# Mutating a minibinder against a ricin B lectin domain

The target is a ricin B lectin domain-containing protein from Streptomycetaceae.

Target sequence: MAQLESGLYTIQSGDARIGRARHEALDLSPKAVFANTDDQEAVWLVEAYPNNHYRLYAKGAPTAVEDLQPAGPLVSLLLDQGDAPEWELIPVDGVPDTYRIKSPQGSSWTVLEPGRQSRIEVIPVLEGSTAFTFARIGR

Starting binder: QSRAERYADFIDGNPELRREFSPVISGFSDAELEFFYREMAEFLEDQLDIEPLEDENDISEEVLASYLRSFLREYRALRQ

Structure prediction before any mutation:
Amino acid sequence: MAQLESGLYTIQSGDARIGRARHEALDLSPKAVFANTDDQEAVWLVEAYPNNHYRLYAKGAPTAVEDLQPAGPLVSLLLDQGDAPEWELIPVDGVPDTYRIKSPQGSSWTVLEPGRQSRIEVIPVLEGSTAFTFARIGR
Amino acid sequence: QSRAERYADFIDGNPELRREFSPVISGFSDAELEFFYREMAEFLEDQLDIEPLEDENDISEEVLASYLRSFLREYRALRQ
């Protein structure tokens, strides 16, 4: 019960909606993931795994660091989707449904430019990584 | 030919998609299939901002298949 349940969610950092862009190239290249996305209806599939690990899907495609590097921009994979990692969600003490999101390599989802549409960067930060709030859709 | 029939034909024409969809839909009634394809069409339209089975679309079959798999993944999650 303390762990986030599998299902459909919105994800926000503060007031910034997180997701893929409303309009994207219609090809199989990796798709960028943004803070302050222009898709006001962005929805995430959250798939729970043991030990507070999750696969996170934007528009049904699982997320990874671009080119599978230890750090870099966050993307959704349309090809080789089995390469997507399980992200660790670390609860923010005292803030409901709010987590820091960490890669297996220790990098964290980070919003570097919170005031505008910007790509989410997955970078090595020890403290001060961005917190993300998950809200369950349609029960 | 209805939209539901066009989706069915596309999926049946792709052996990998047919294998992936069959466990989900093989026991559906006609009404359940109609609802399923309607939900699928709405998902595709929201994601693509077009009707992907229309003749004038430039969308490739590979891109369409990718989005159909994305729908199936979300559909299964809601039913589990």

Every structure and outcome here comes from computation, and none has been measured in an assay.

## Binder helix 5 and loop position 49

Q: Binder residues V63 and S66, in helix 5, have no reliable contacts because the starting design cannot be placed confidently on the target. How does V63R+S66Y alter predicted recognition?

A: Recognition is predicted to worsen. The mutant's placement is also uncertain, so contacts cannot explain why the bulkier pair fares poorly. The starting design remains the parent, the best design so far, on which each mutant is built.

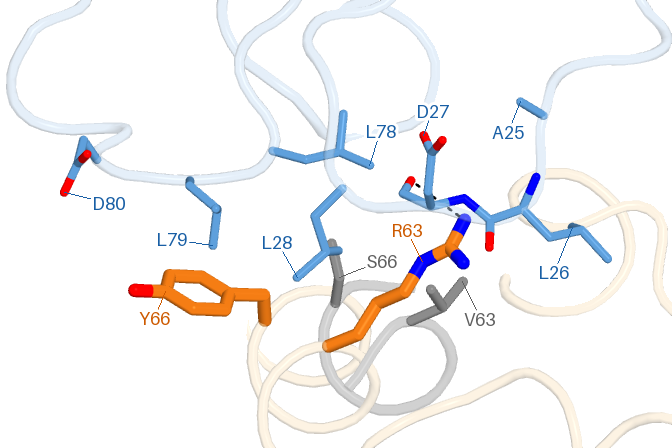
V63R+S66Y near target L26, D27 and L28, with old side chains gray, new ones orange and target residues blue. Dashes in these pictures mark polar contacts in a single prediction; only those that persist from model to model count as bonds in the text.

Q: The binder's D49, in a loop, and R73, in helix 5, likewise lack dependable contacts. How is modelled binding affected by D49S+R73Q?

A: Negatively. Two charges are removed, but the binding mode stays unresolved and neither mutation can be singled out. Both are dropped.

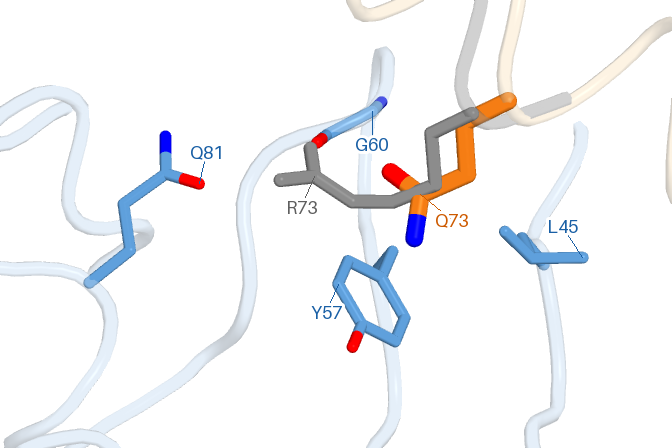
R73Q with target L45, Y57, G60 and Q81.

Q: Binder D49 and S66 still have no established partners. Is D49N+S66A predicted to strengthen or weaken binding?

A: It is predicted to strengthen it greatly, and the binder now docks with confidence. N49 hydrogen-bonds to target H23 and rests against it, while A66 only grazes target L28 and L78. Asparagine keeps aspartate's shape without its charge, and alanine favors a helix more than serine does. Either could matter, and this mutant becomes the parent.

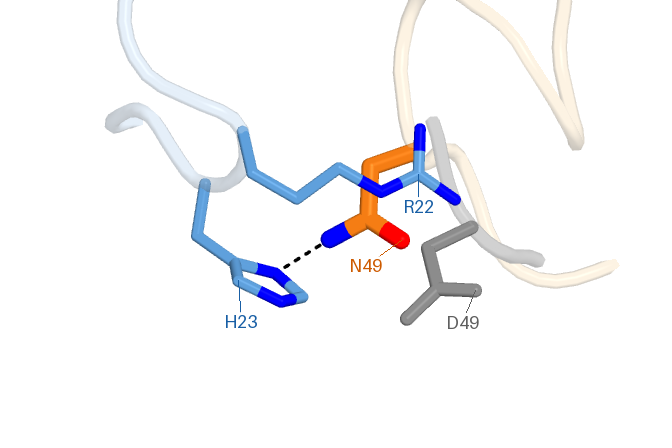
D49N with target R22 and H23.

## Binder helix 3 and the middle of helix 5

Q: Binder F43, in helix 3, brushes target K59, and binder Y67, in helix 5, lies against target L26. Is F43Q+Y67R worth pursuing for binding?

A: No, predicted binding is far worse, and the model can no longer place the binder reliably. Replacing two aromatic rings with polar side chains may remove hydrophobic support from the interface or the binder's own fold. The parent stays.

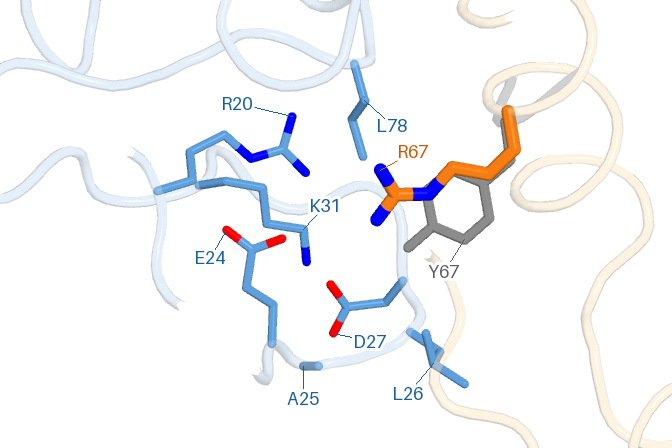
Y67R laid onto the parent's pose, near target R20, E24, L26 and D27.

Q: Besides Y67's contact with target L26, the parent has R73 leaning on target L45 and Y57 and hydrogen-bonding to target Q81 and the G60 backbone. If the binder carried Y67D+R73K, would its predicted binding get stronger?

A: No, it would weaken sharply, again leaving no trustworthy binding mode. Aspartate is a poor chemical match for a leucine, and lysine has fewer hydrogen-bond donors than arginine. This pair alone cannot divide the blame, and it is discarded.

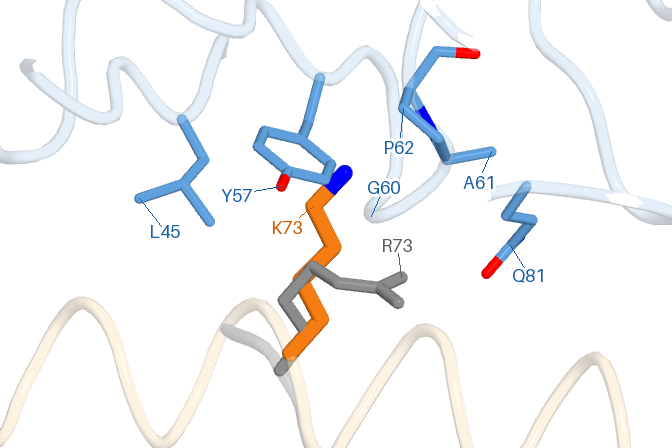
R73K laid onto the parent's pose, with target L45, Y57, G60 and Q81.

Q: Binder R73 spans target L45, Y57, G60 and Q81. Does R73K alone impair predicted binding?

A: Yes, it is impaired in the model. K73 still lies on target L45 and Y57, and it adds a salt bridge to target E47 and a hydrogen bond to Y57. However, the bonds to G60 and Q81 disappear, as do binder Q47's backbone bond to target K59 and binder Y67's contact with target L26.

Arginine's branched tip probably links G60 and Q81 in a way lysine cannot, so R73 stays. The loss is smaller than with Y67D+R73K, suggesting that Y67D did additional harm.

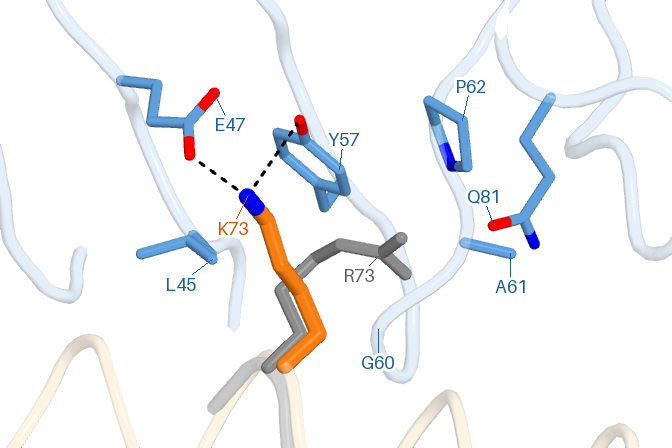
R73K with target L45, E47, Y57, G60 and Q81.

Q: Binder D46, in helix 3, hydrogen-bonds through its backbone to target R22. How does D46L alter predicted recognition?

A: It is essentially unchanged. L46 makes only a glancing contact with target E41. The original bond did not use the side chain, which may be why such different chemistry is tolerated. The parent keeps D46.

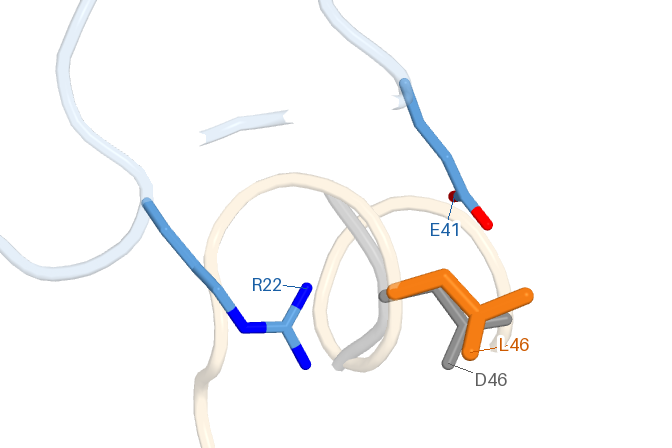
D46L with target R22 and E41.

## The end of binder helix 5 and the surrounding interface

Q: In helix 5, binder S70 sits against target G60 and binder A77 against target L45. How is modelled binding affected by S70G+A77I?

A: Positively. G70 hardly meets G60, but I77 now covers target L45, E47 and Y57. Nearby, binder E74 leaves G60 for target L8 and L45, binder L78 reaches target G7, and binder R73 loses contact with L45.

A larger hydrophobic side chain plausibly suits these target strands, while glycine may let the helix settle differently. Their contributions are not separated, and both enter the new parent.

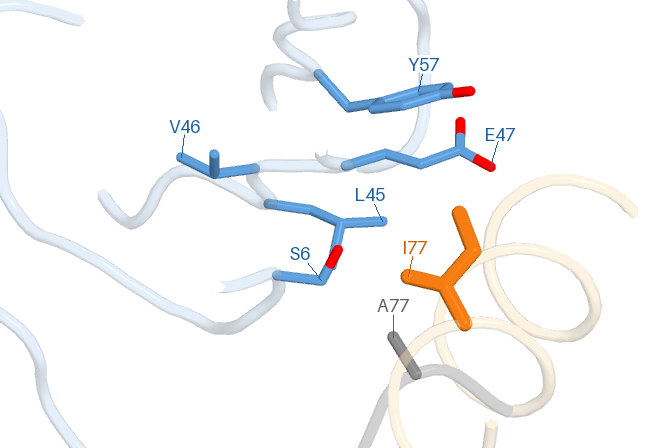
A77I with target L45, E47 and Y57.

Q: Binder D55, in helix 4, touches target L26. Is D55S predicted to strengthen or weaken binding?

A: Neither; predicted binding stays about the same. S55 has no persistent partner, and binder E62 also leaves target L28. These contacts between acidic side chains and leucines probably contribute little. The mutation is not retained.

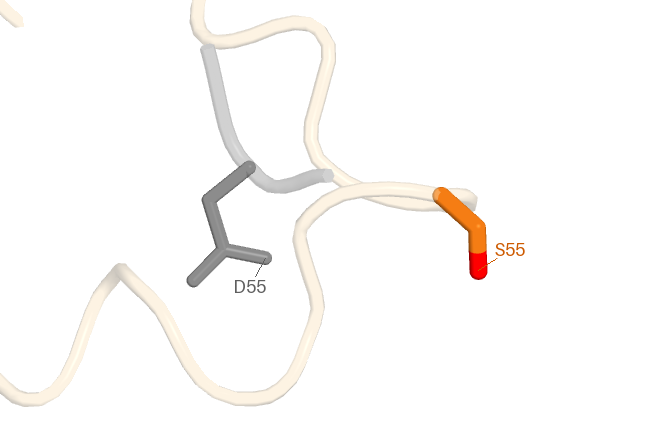
D55S with the old binder laid onto the new pose, and no target residue close enough to draw.

Q: Binder I77 covers target L45, E47 and Y57. Is I77V worth pursuing for binding?

A: Not for binding, which is computed to be about the same. V77 keeps L45 and E47 but falls short of Y57, and binder Y67 slips off target L26. A smaller branched hydrophobic residue apparently suffices here. The parent keeps I77.

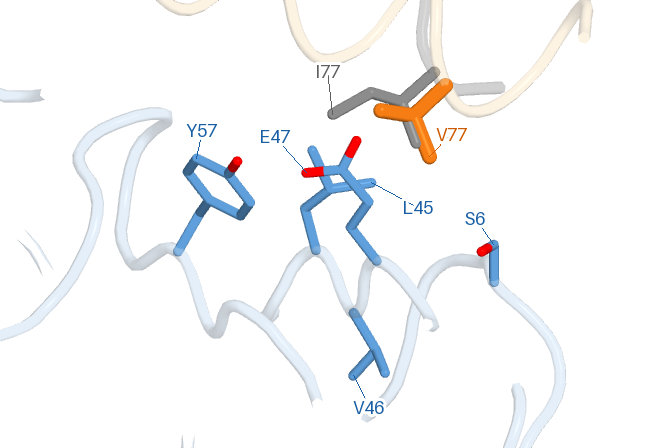
I77V with target L45, E47 and Y57.

Q: Binder Q47, in helix 3, makes a backbone hydrogen bond to target K59. If the binder carried Q47L, would its predicted binding get stronger?

A: No, it would weaken instead. L47 preserves the bond and also presses against K59, while neighboring binder L48 loses that lysine. Binder Y67 trades its contact with target L26 for a hydrogen bond to target R20. The contacts offer no clear explanation, though leucine may be poorly suited to a spot beside a charged residue. Q47L is dropped.

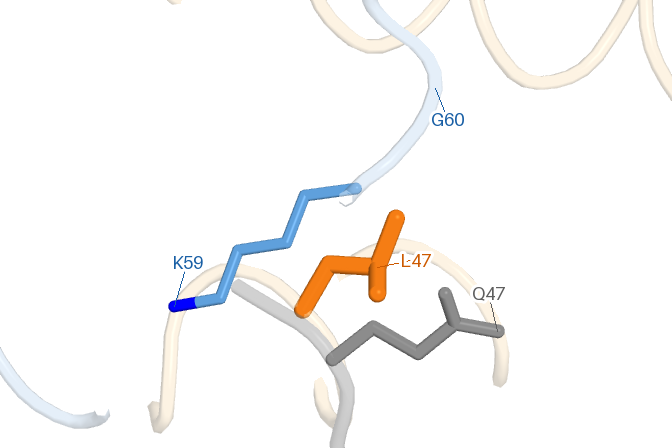
Q47L with target K59 and G60.

Q: In the current parent, binder N49 rests on target R22, and binder L78, near the end of helix 5, nestles against target G7, L8 and L45. Does N49D+L78F impair predicted binding?

A: Yes, and severely. D49 looks well connected, forming a salt bridge to target R22 and both packing and hydrogen-bonding with H23. F78, however, loses all three of leucine's partners and only skims target R139, while binder I77 loses target Y57.

The ring may fit this patch badly, but the mutant also restores the aspartate of the uncertainly placed starting design. Either mutation could be responsible, and neither is kept.

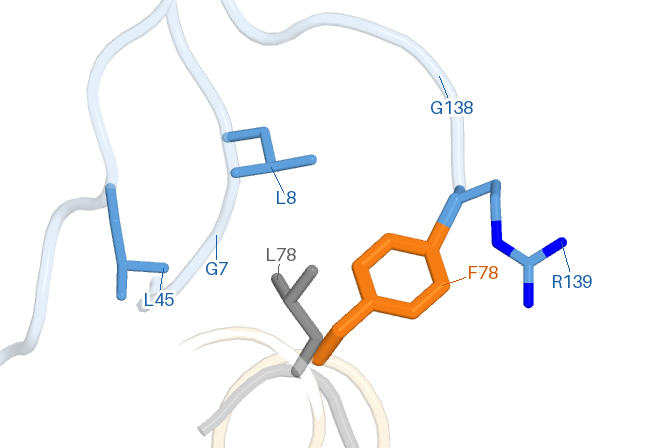
L78F with target G7, L8, L45 and R139.

## Binder contacts around target L26, L45 and K59

Q: Binder Y67 lies against target L26 and L78. How does Y67W alter predicted recognition?

A: It stays much the same. W67 holds on to L26 but not L78. Binder Q47's backbone bond to target K59 and binder E62's contact with target L28 are also lost. Another aromatic ring seems to be an adequate substitute, but with no gain the parent keeps Y67.

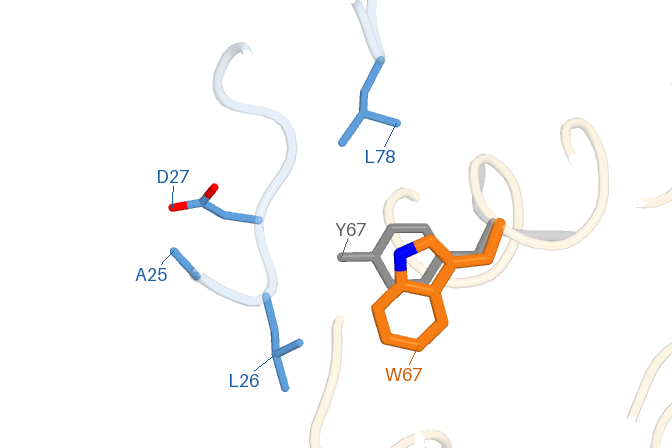
Y67W with target A25, L26, D27 and L78.

Q: Binder I59, in a loop, contacts target L26, and binder E74, in helix 5, rests on target L8 and L45. How is modelled binding affected by I59V+E74A?

A: It isn't, really. V59 just reaches L26, and A74 just reaches L45. Among other shifts, binder Y67 moves from target L26 to a hydrogen bond with R20, and binder Q47 replaces L48 against target K59. The trimmed contacts may be minor, or these shifts may compensate. The parent is unchanged.

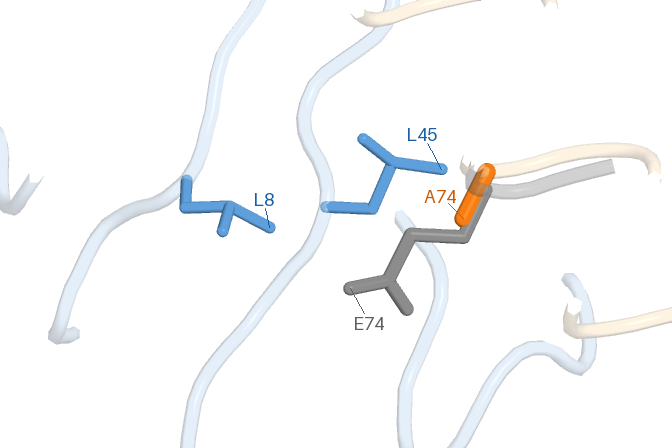
E74A with target L8 and L45.

Q: Binder E74 rests on target L8 and L45, while R79, at the end of the same helix, has no lasting target contact. Is E74L+R79H predicted to strengthen or weaken binding?

A: Neither, as the prediction hardly moves. L74 touches the two leucines only lightly, H79 finds no stable partner, and binder Y67 loses target L26. Extra hydrophobicity probably helps only if the side chain fits closely. Neither mutation is adopted.

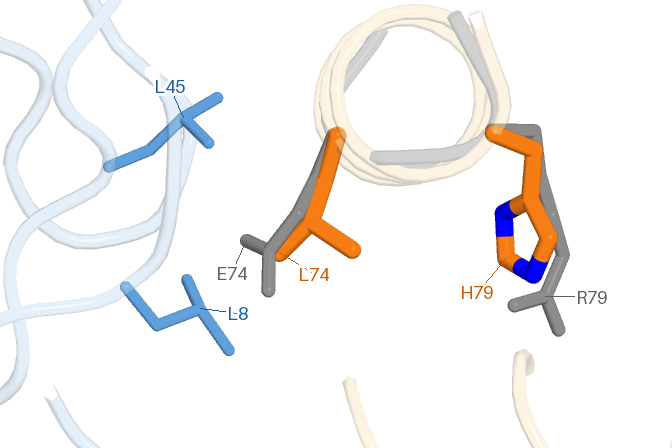
E74L+R79H with target L8 and L45.

Q: Binder Y67 meets target L26 and L78, and binder I77 meets target L45, E47 and Y57. Is Y67I+I77V worth pursuing for binding?

A: No, it is predicted to bind worse. I67 makes no consistent target contact, V77 again misses Y57, and the contacts around target K59 rearrange. Since I77V alone was neutral in this parent, Y67I is the likelier cause. Position 67 may need an aromatic ring's size and reach, beyond hydrophobicity alone. The parent stays.

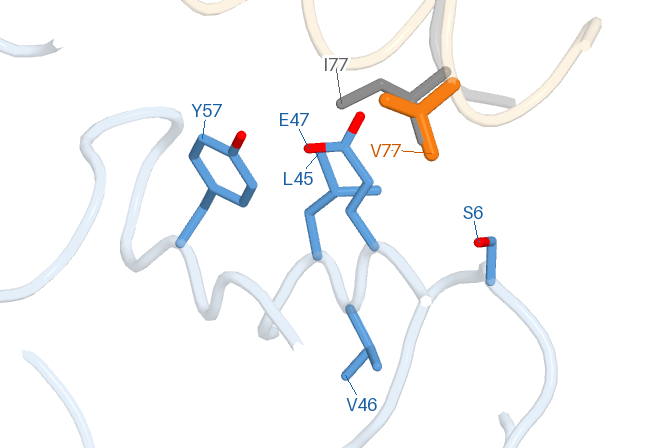
I77V with target L45, E47 and Y57.

Q: Binder Q47 contacts target K59 through a backbone hydrogen bond. If the binder carried Q47N, would its predicted binding get stronger?

A: Yes, it would. N47 gives up that bond and lies against K59, while binder Y67 switches from target L26 to a hydrogen bond with R20. Binder L48 leaves target K59, and binder E62 leaves target L28.

Much of this also happened with the unfavorable Q47L, so contacts alone do not explain the gain. A short polar side chain may suit the lysine's surroundings better than longer glutamine or nonpolar leucine. Q47N is kept.

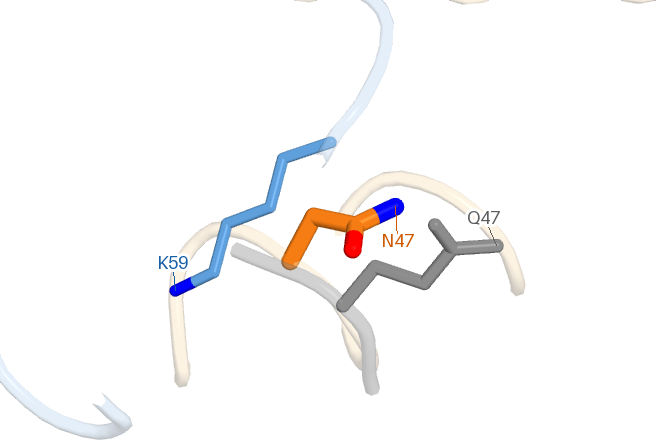
Q47N with target K59.

## The whole interface

The best design overall carries Q47N+D49N+S66A+S70G+A77I. It has a confidently modelled interface and is predicted to bind far better than the starting design.

Final binder: QSRAERYADFIDGNPELRREFSPVISGFSDAELEFFYREMAEFLEDNLNIEPLEDENDISEEVLAAYLRGFLREYRILRQ

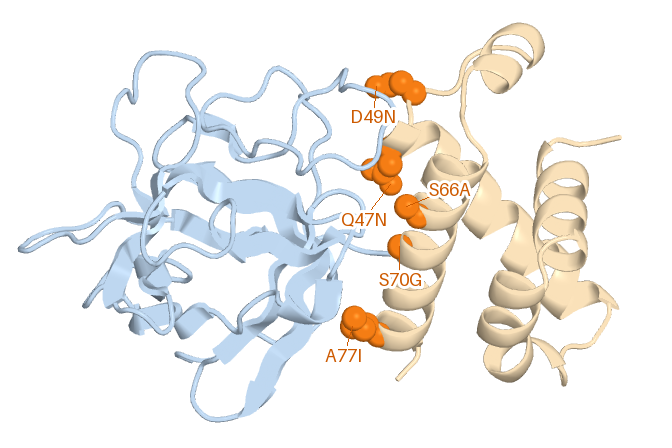
The final complex, with the target pale blue, the binder pale orange and side chains that differ from the start as orange spheres.

Q: What does this target want from a binder?

A: The predictions favor a helix that presents aliphatic side chains to the target's strands. Binder I77 covers target L45, E47 and Y57, with valine serving about as well, and binder L78 fits against target G7, L8 and L45. Arginine is preferred at binder position 73, where it lies on target Y57 and bonds to Q81 and the G60 backbone.

Along the target's loops, the predictions favor tyrosine or tryptophan at binder position 67, near target R20 and L26. The best design also keeps V63 against target L26, D27 and L28. It places short, neutral amides at 47, against target K59, and at 49, against target H23 and the R22 backbone. Small residues at 66 and 70 belong to favorable pairs but were never tested alone. Binder positions 46, 55, 59, 74 and 79 tolerate the substitutions tried.

The predictions argue against lysine at binder position 73 and leucine at 47. On the less direct evidence of paired mutations, they also disfavor the nonaromatic residues tried at 67, and aspartate at 49 together with phenylalanine at 78. A new salt bridge is no guarantee of improvement, since the mutants that gained one at 49 or 73 are both predicted to bind worse.